The target is Variable large protein from Actinoplanes, possibly a single domain of it.

Target sequence: MAGFDKGTAGACTVADQATHGEEGRDLDLATARDIVTFGKTSKSTIITAATEVLNSSVARAQAAAGEPNEAVLTAEVSSAILKVQTVCKDTEAVKASITTPSTVSDSEDATPGTVTDTKAN

Starting minibinder: MSKIERELERLDKLYKKEKKRFRKAYRKAEEKGDKERIEELEKAFDEFAKNLKEFRELREKEEEEEE

Modelled complex:
């Protein structure tokens, strides 16, 4: 994830850790919350979209703790984490949806479709 | 054990864990005679199992293409 913003890199690193059981991570609610936190600051539109779906699943699962539908909502959270990891593995799509900030880059290689943070609206 | 084998093992553990949760929810719904709940649980588990299978297949294809 070199060259990605902290939100994108954090979300994808934690999702990878969750799927591999590294750093005490699991496909659970606590890990999902951390992925969402990173995703909120992501500049990648596809990472933001995937983590928004995960956030919705997390909110529902938290509200349902101890309720009859807990099994359904827990499964949705785990599935949404897997979908975040799937998106993260498509590094070309992730790169295409963000602009890499650099103060030393050549300006002639700018891609018109990656200007996303230049407008207040 | 390789990283991909560890990933596949964890997906299997996840499947078994959620299957147990669904079985408990099924029993509760059957005790109440809640047929709509039973149908809802069946659809939800099928969708979960499908998502897990699709992810596993994607990871297996990625490994084969990298060789």
């Amino acid at each position: 994830m070199a060259g990605f913003d902290k939100g994108t890199a954090g979300a994808c690193t934690v999702a990878d850790q969750a799927t591999h059981g590294e750093e005490g991570r699991d496909l659970d609610l606590a890990t999902a919350r951390d992925i969402v936190t990173f995703g909120k600051t992501s500049k990648s539109t596809i990472i933001t979209a995937a983590t928004e779906v995960l956030n919705s699943s997390v909110a529902r699962a938290q509200a349902a703790a101890g309720e009859p539908n807990e099994a359904v909502l827990t499964a949705e959270v785990s599935s949404a984490i897997l979908k975040v990891q799937t998106v993260c593995k498509d590094t070309e799509a992730v790169k295409a949806s963000i602009t890499t900030p650099s103060t030393v880059s050549d300006s002639e290689d700018a891609t018109p479709g990656t200007v996303t943070d230049t407008k207040a609206n | 054990m390789s990283k991909i084998e560890r990933e596949l093992e964890r997906l299997d553990k996840l499947y078994k864990k959620e299957k147990k949760r669904f079985r408990k929810a099924y029993r509760k719904a059957e005790e109440k005679g809640d047929k709509e709940r039973i149908e809802e649980l069946e659809k939800a588990f099928d969708e979960f199992a499908k998502n897990l299978k699709e992810f596993r297949e994607l990871r297996e294809k990625e490994e084969e293409e990298e060789e």

All structures and changes in binding described here were predicted by computation, and none was measured.

The first round made three swaps in the binder: R6Q, F22N and A44N. Owing to them, the modelled complex weakened sharply. R6 had formed a salt bridge with target E22, while F22 and A44 had covered a nonpolar patch made of target A71, V72 and A75. The variant could not be placed reliably, but losing a charge pair and putting polar amides against that patch could both have hurt.

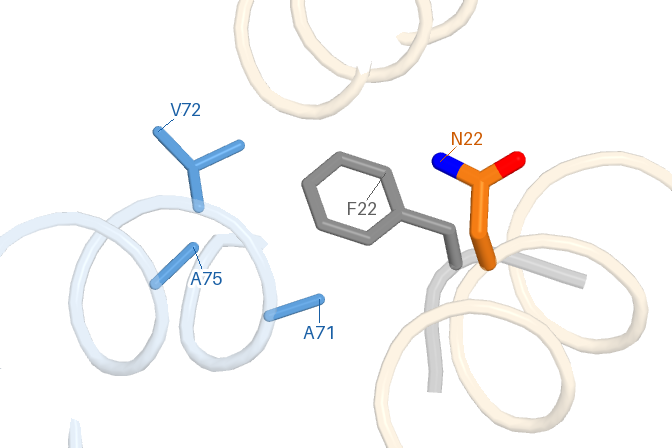
F22N near target A71, V72 and A75, with the variant laid onto the earlier pose (old side chain gray, new one orange, target residues blue). Dashes in these pictures mark polar contacts in a single prediction; a bond that most other predictions lack is treated as absent in the text.

Next the binder was modified through L41F, and its predicted affinity fell steeply. L41, on the second helix, had only grazed target V72. No dependable pose emerged, so I can only infer that the rigid ring was too bulky there.

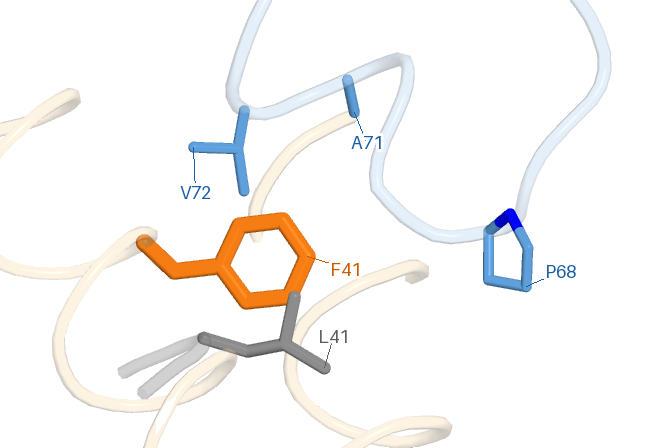
L41F beside target P68, A71 and V72.

I'd call the next pair, K3H and L52Y, a predicted loser for binding. K3 had brushed target H20 and E22, and L52 had lightly touched target L82. The variant's placement was uncertain, and those faint contacts explain little.

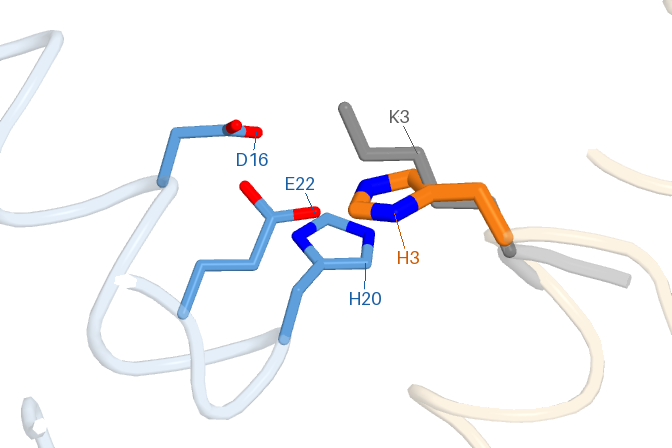
K3H near target D16, H20 and E22, with the variant laid onto the earlier pose.

The computed affinity of the L14Y, F55L and E66A variant came out far ahead of the starting design. L14 had rested against target L27 and S78. Tyrosine kept L27 and added hydrogen bonds to target D26 and the A18 backbone, which suggests this site rewards a ring with a polar group. L55 traded phenylalanine's contact with target L82 for T86 while keeping Q85, and position 66 stayed off the interface. No swap can take sole credit, and all three went into the new incumbent, the best design so far.

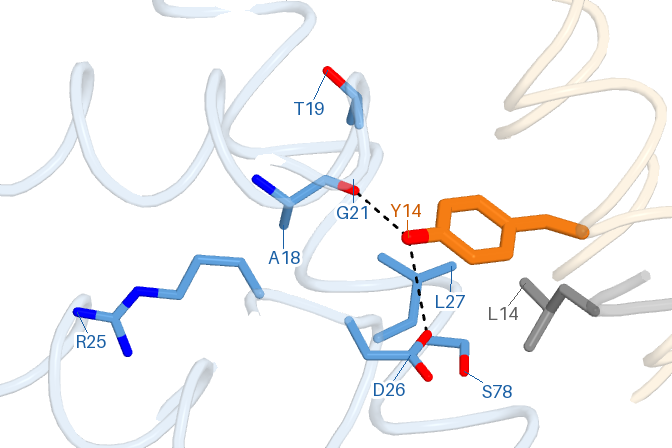
L14Y among target A18, T19, D26, L27 and S78.

The binder with R10S, E18T and E47F was a far weaker predicted hit than the incumbent. R10 had lain along target T19, H20 and G21, E18 against target A75, and E47 had made a backbone hydrogen bond with target S79. The shorter side chains at 10 and 18 may have fallen short of their partners, though there was no trustworthy pose to check.

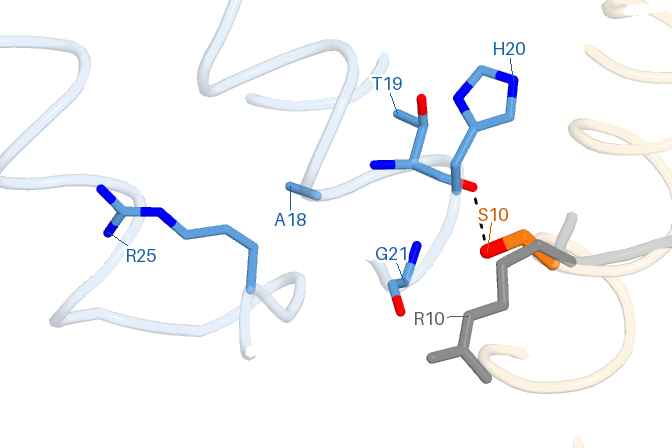
R10S beside target T19, H20 and G21.

With E7D and Y14H in place, predicted binding rose. H14 gave up the hydrogen bond to target D26 but bonded to the backbone of both A18 and T19, still touching L27. The smaller polar ring seemed well matched to those backbone groups. D7 stayed against target H20, lost glutamate's hydrogen bonds to target T19 and Q85, and sat near the like charge of target E22 instead of D16. The two swaps were carried forward together.

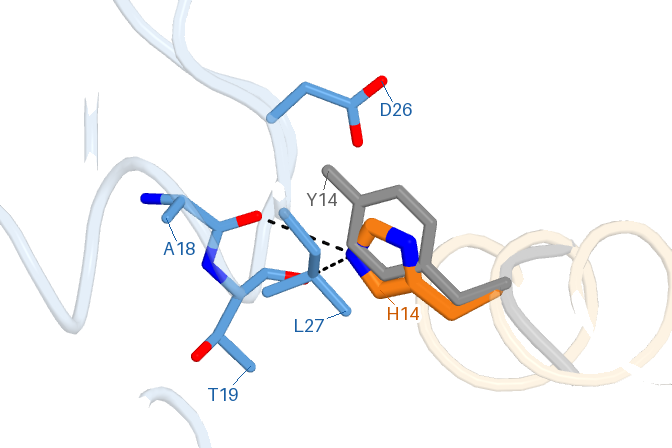
Y14H near target A18, T19, D26 and L27, with the old binder laid onto the new pose.

Owing to F48W and E62K, the complex weakened greatly in the prediction. W48 still met target S78 and L82 and even hydrogen-bonded to S78, but binder L55 came off L82, possibly because of the larger ring. K62 turned a salt bridge with target K89 into a meeting of positive charges. Either change could have been costly.

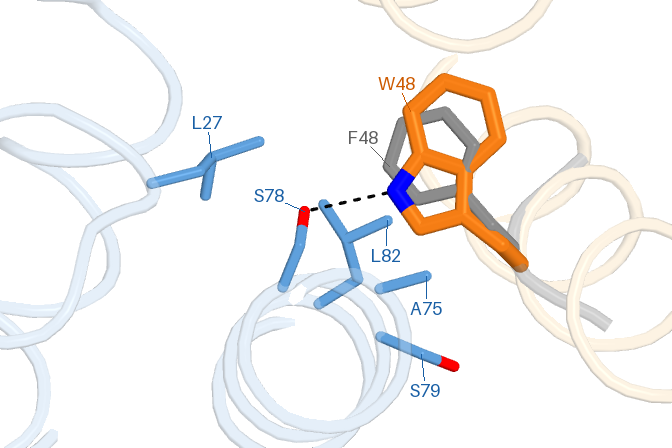
F48W among target L27, A75, S78, S79 and L82.

The following round brought in K17Q and E47Y, and modelled affinity dropped a long way. K17 had paired with target D26, a salt bridge that neutral glutamine cannot make. E47 had only skimmed target S79 and K83, and this polar edge may not suit an aromatic ring. Without a reliable pose, both explanations remained guesses.

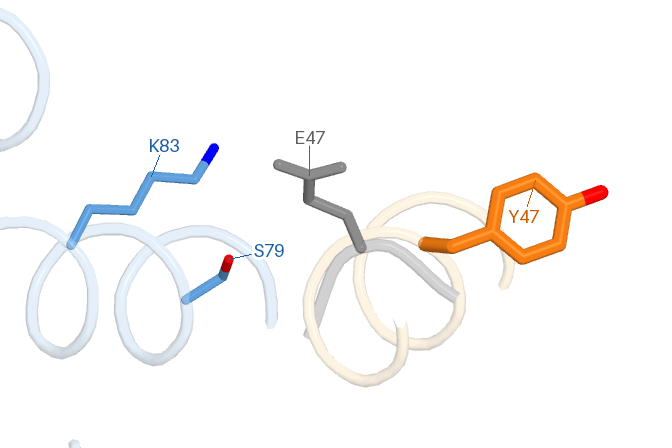
E47Y beside target S79 and K83.

I'd rate H14L with N51A a loser for predicted binding. L14 still touched target T19 and L27, but its hydrocarbon side chain could not replace histidine's hydrogen bonds to the target backbone. A51 kept asparagine's contacts with target L82 and K83, which made position 14 the likelier cause.

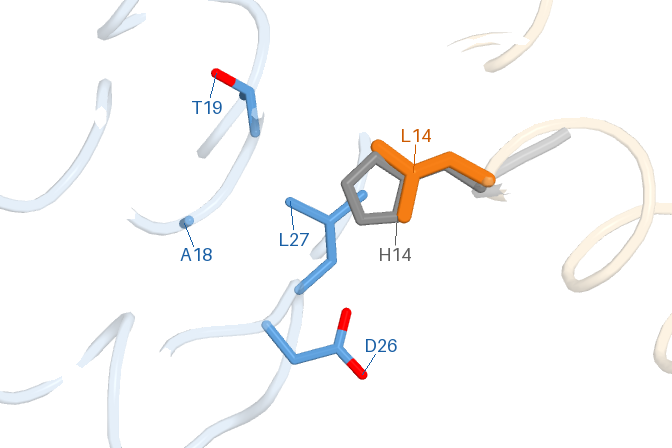
H14L near target A18, T19, D26 and L27.

Set against the incumbent, the R37L variant came out ahead in computed affinity. Both side chains lay against the target loop at P68 and N69, so the contacts alone did not explain the gain. Plausibly, leucine covered the proline without bringing a flexible, charged group along. R37L joined the incumbent.

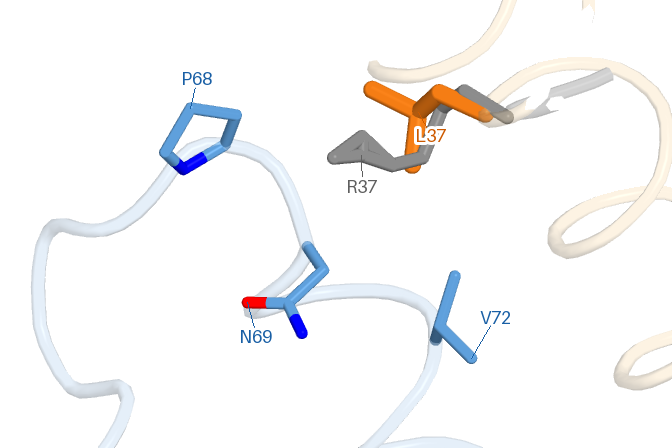
R37L beside target P68, N69 and V72.

The binder carrying D7N, F22I and N51A was predicted to be a much weaker hit. N7 still touched target H20 but lost the hydrogen bond that aspartate made to it in the incumbent. I22 just reached target A75, where F22 by now had no steady contact, and A51 added target S79 to its neighbors. Elsewhere, binder H14 lost its bond to the target A18 backbone and L55 left target L82 and T86, suggesting a wider disturbance.

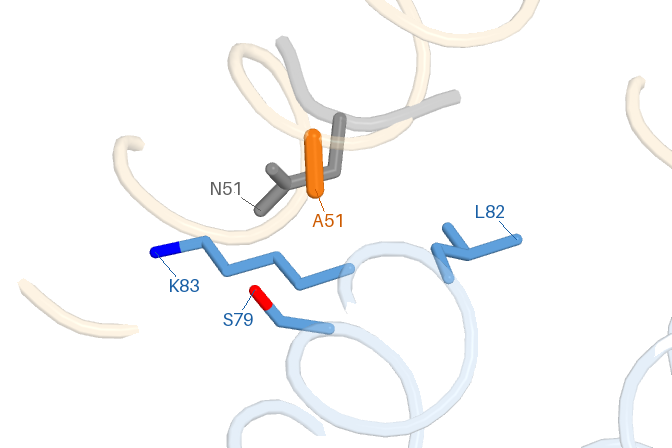
N51A near target S79, L82 and K83, in the variant that also carried D7N and F22I.

With N51A alone in place, predicted binding stayed level, and the incumbent stood. Alanine touched target L82 and K83 just as asparagine had. The amide therefore looked dispensable, which pointed to the accompanying swaps in the earlier losses involving N51A.

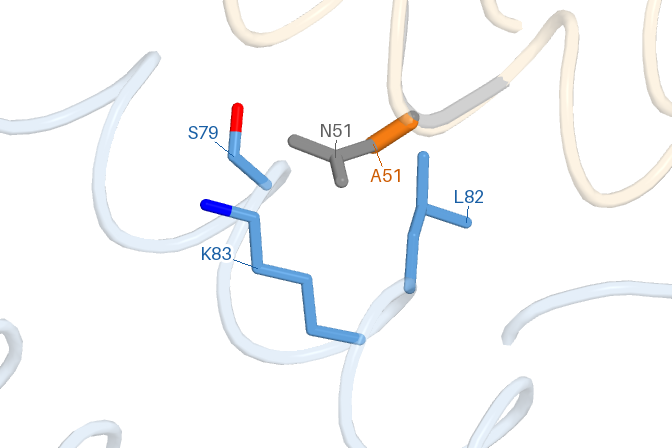
N51A on its own, beside target S79, L82 and K83.

After K13R and E47N, the modelled complex held together about as before, and neither swap was kept. Position 13 had no steady target contact with either residue. N47 gave up the incumbent's salt bridge with target K83 and only grazed S79, so that bridge apparently contributed little.

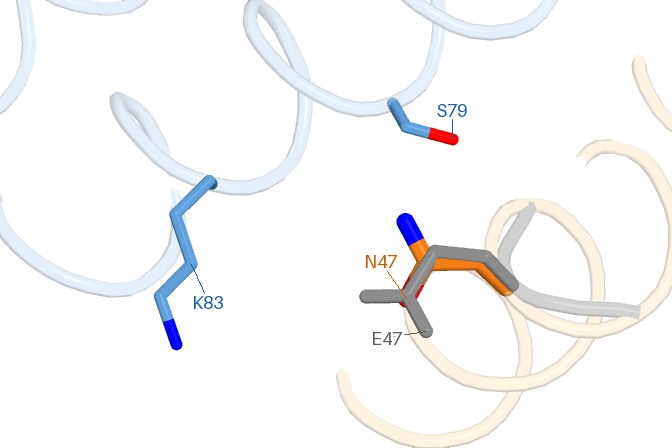
E47N beside target S79 and K83.

The binder was then changed through R10D alone, and its expected affinity fell sharply. Arginine had stretched across target H20 and G21, whereas aspartate reached only H20. Binder D7 also lost its close fit to H20, and L55 shifted from target L82 and T86 toward T19. Aspartate was both shorter and negative, probably a poor match for a loop carrying target E22 and D26.

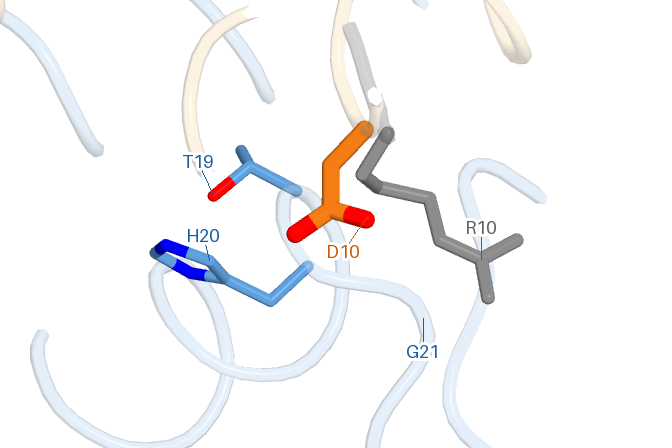
R10D beside target T19, H20 and G21.

I'd call R10K with E62V a heavy loser in the prediction. Lysine kept the positive charge yet also lost target G21, and binder L55 shifted as it had with aspartate. That hinted that arginine's reach and flat end mattered beyond its charge. However, V62 also gave up the salt bridge to target K89, so the blame could not be divided.

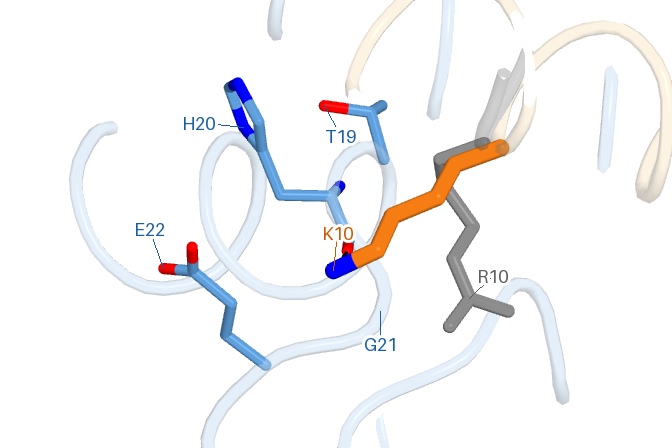
R10K beside target T19, H20, G21 and E22.

The predicted affinity of the K17R, E40A and E47D variant came out even with the incumbent, which stayed. R17 preserved the salt bridge to target D26, and A40 still touched target V72 as glutamate had. D47 lost the bridge to target K83, again with no evident penalty.

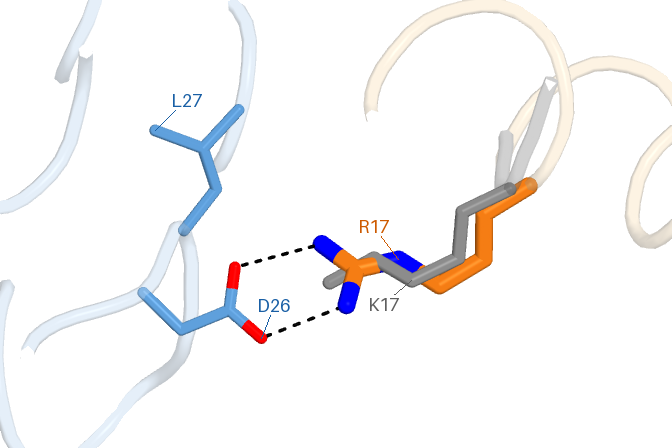
K17R beside target D26 and L27.

The binder with R10D, R59F and E65A was a comparable hit by prediction and did not replace the incumbent. D10 again missed target G21, but F59 settled against target T19 and K89, where R59 had made no steady contact. This time binder L55 held on to target L82 and T86. Since R10D alone had been so damaging and position 65 stayed clear of the target, the new aromatic contact probably made up the difference.

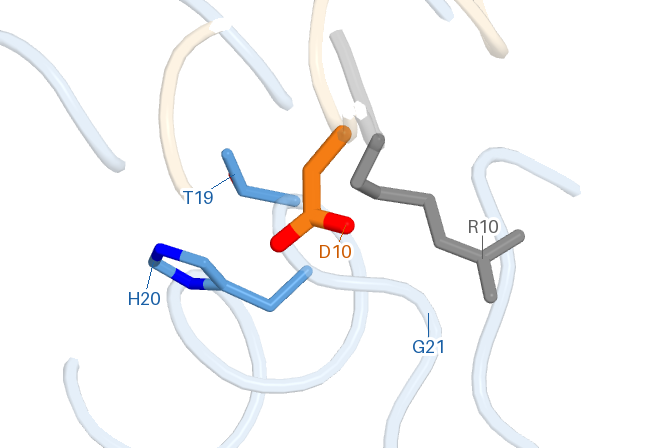
R10D near target T19, H20 and G21, in the variant that also carried R59F and E65A.

With F22I, N51A and E63A in place, computed binding stayed level. I22 picked up target A71, A51 kept target L82 but not K83, and position 63 remained off the interface. Because F22I and N51A were tolerated together here, D7N became the main suspect in the earlier steep loss.

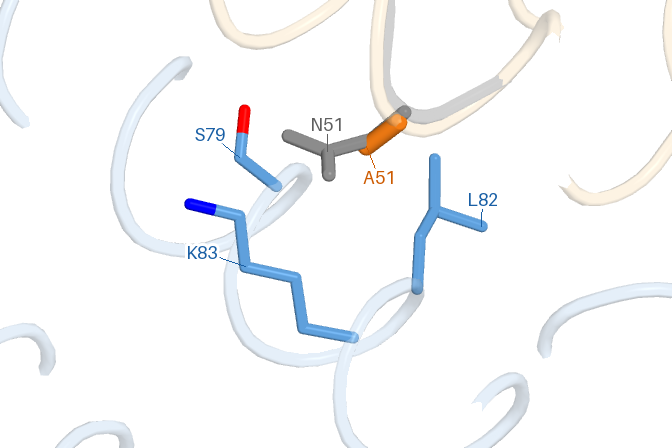
N51A near target S79, L82 and K83, in the variant that also carried F22I and E63A.

The best design overall was the incumbent carrying E7D, L14H, R37L, F55L and E66A. It was predicted to bind far better than the start, with a confidently modelled interface.

Final sequence: MSKIERDLERLDKHYKKEKKRFRKAYRKAEEKGDKELIEELEKAFDEFAKNLKELRELREKEEEEAE

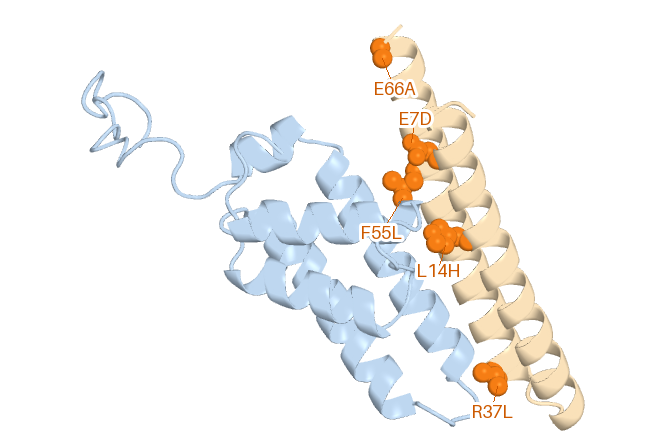
The whole final complex, with the target pale blue, the binder pale orange and the side chains that differ from the start as orange spheres.

On the binder's first helix, the predictions favor polar residues fitted to target A18 through L27: aspartate at 7 to hydrogen-bond with H20, arginine at 10 to span H20 and G21, histidine at 14 to reach the A18 and T19 backbone, and lysine or arginine at 17 opposite D26.

On the second helix, they favor mostly nonpolar side chains: leucine at 37 against target P68 and N69, L41 and A44 against target V72, and F48, L52 and L55 around target L82. Glutamate at 62 pairs with target K89, and phenylalanine at 59 looks promising, though neither was tested in isolation. Binder positions 13, 40 and 51 tolerated the swaps tried, as did 47 when it stayed small and polar.

The clearest things to avoid, by these predictions, are phenylalanine at 41 and R10D on its own. Evidence from combined swaps also argues against asparagine at 7, leucine at 14, losing the charge at 17 or 62, aromatics at 47, and larger rings at 48 or 52.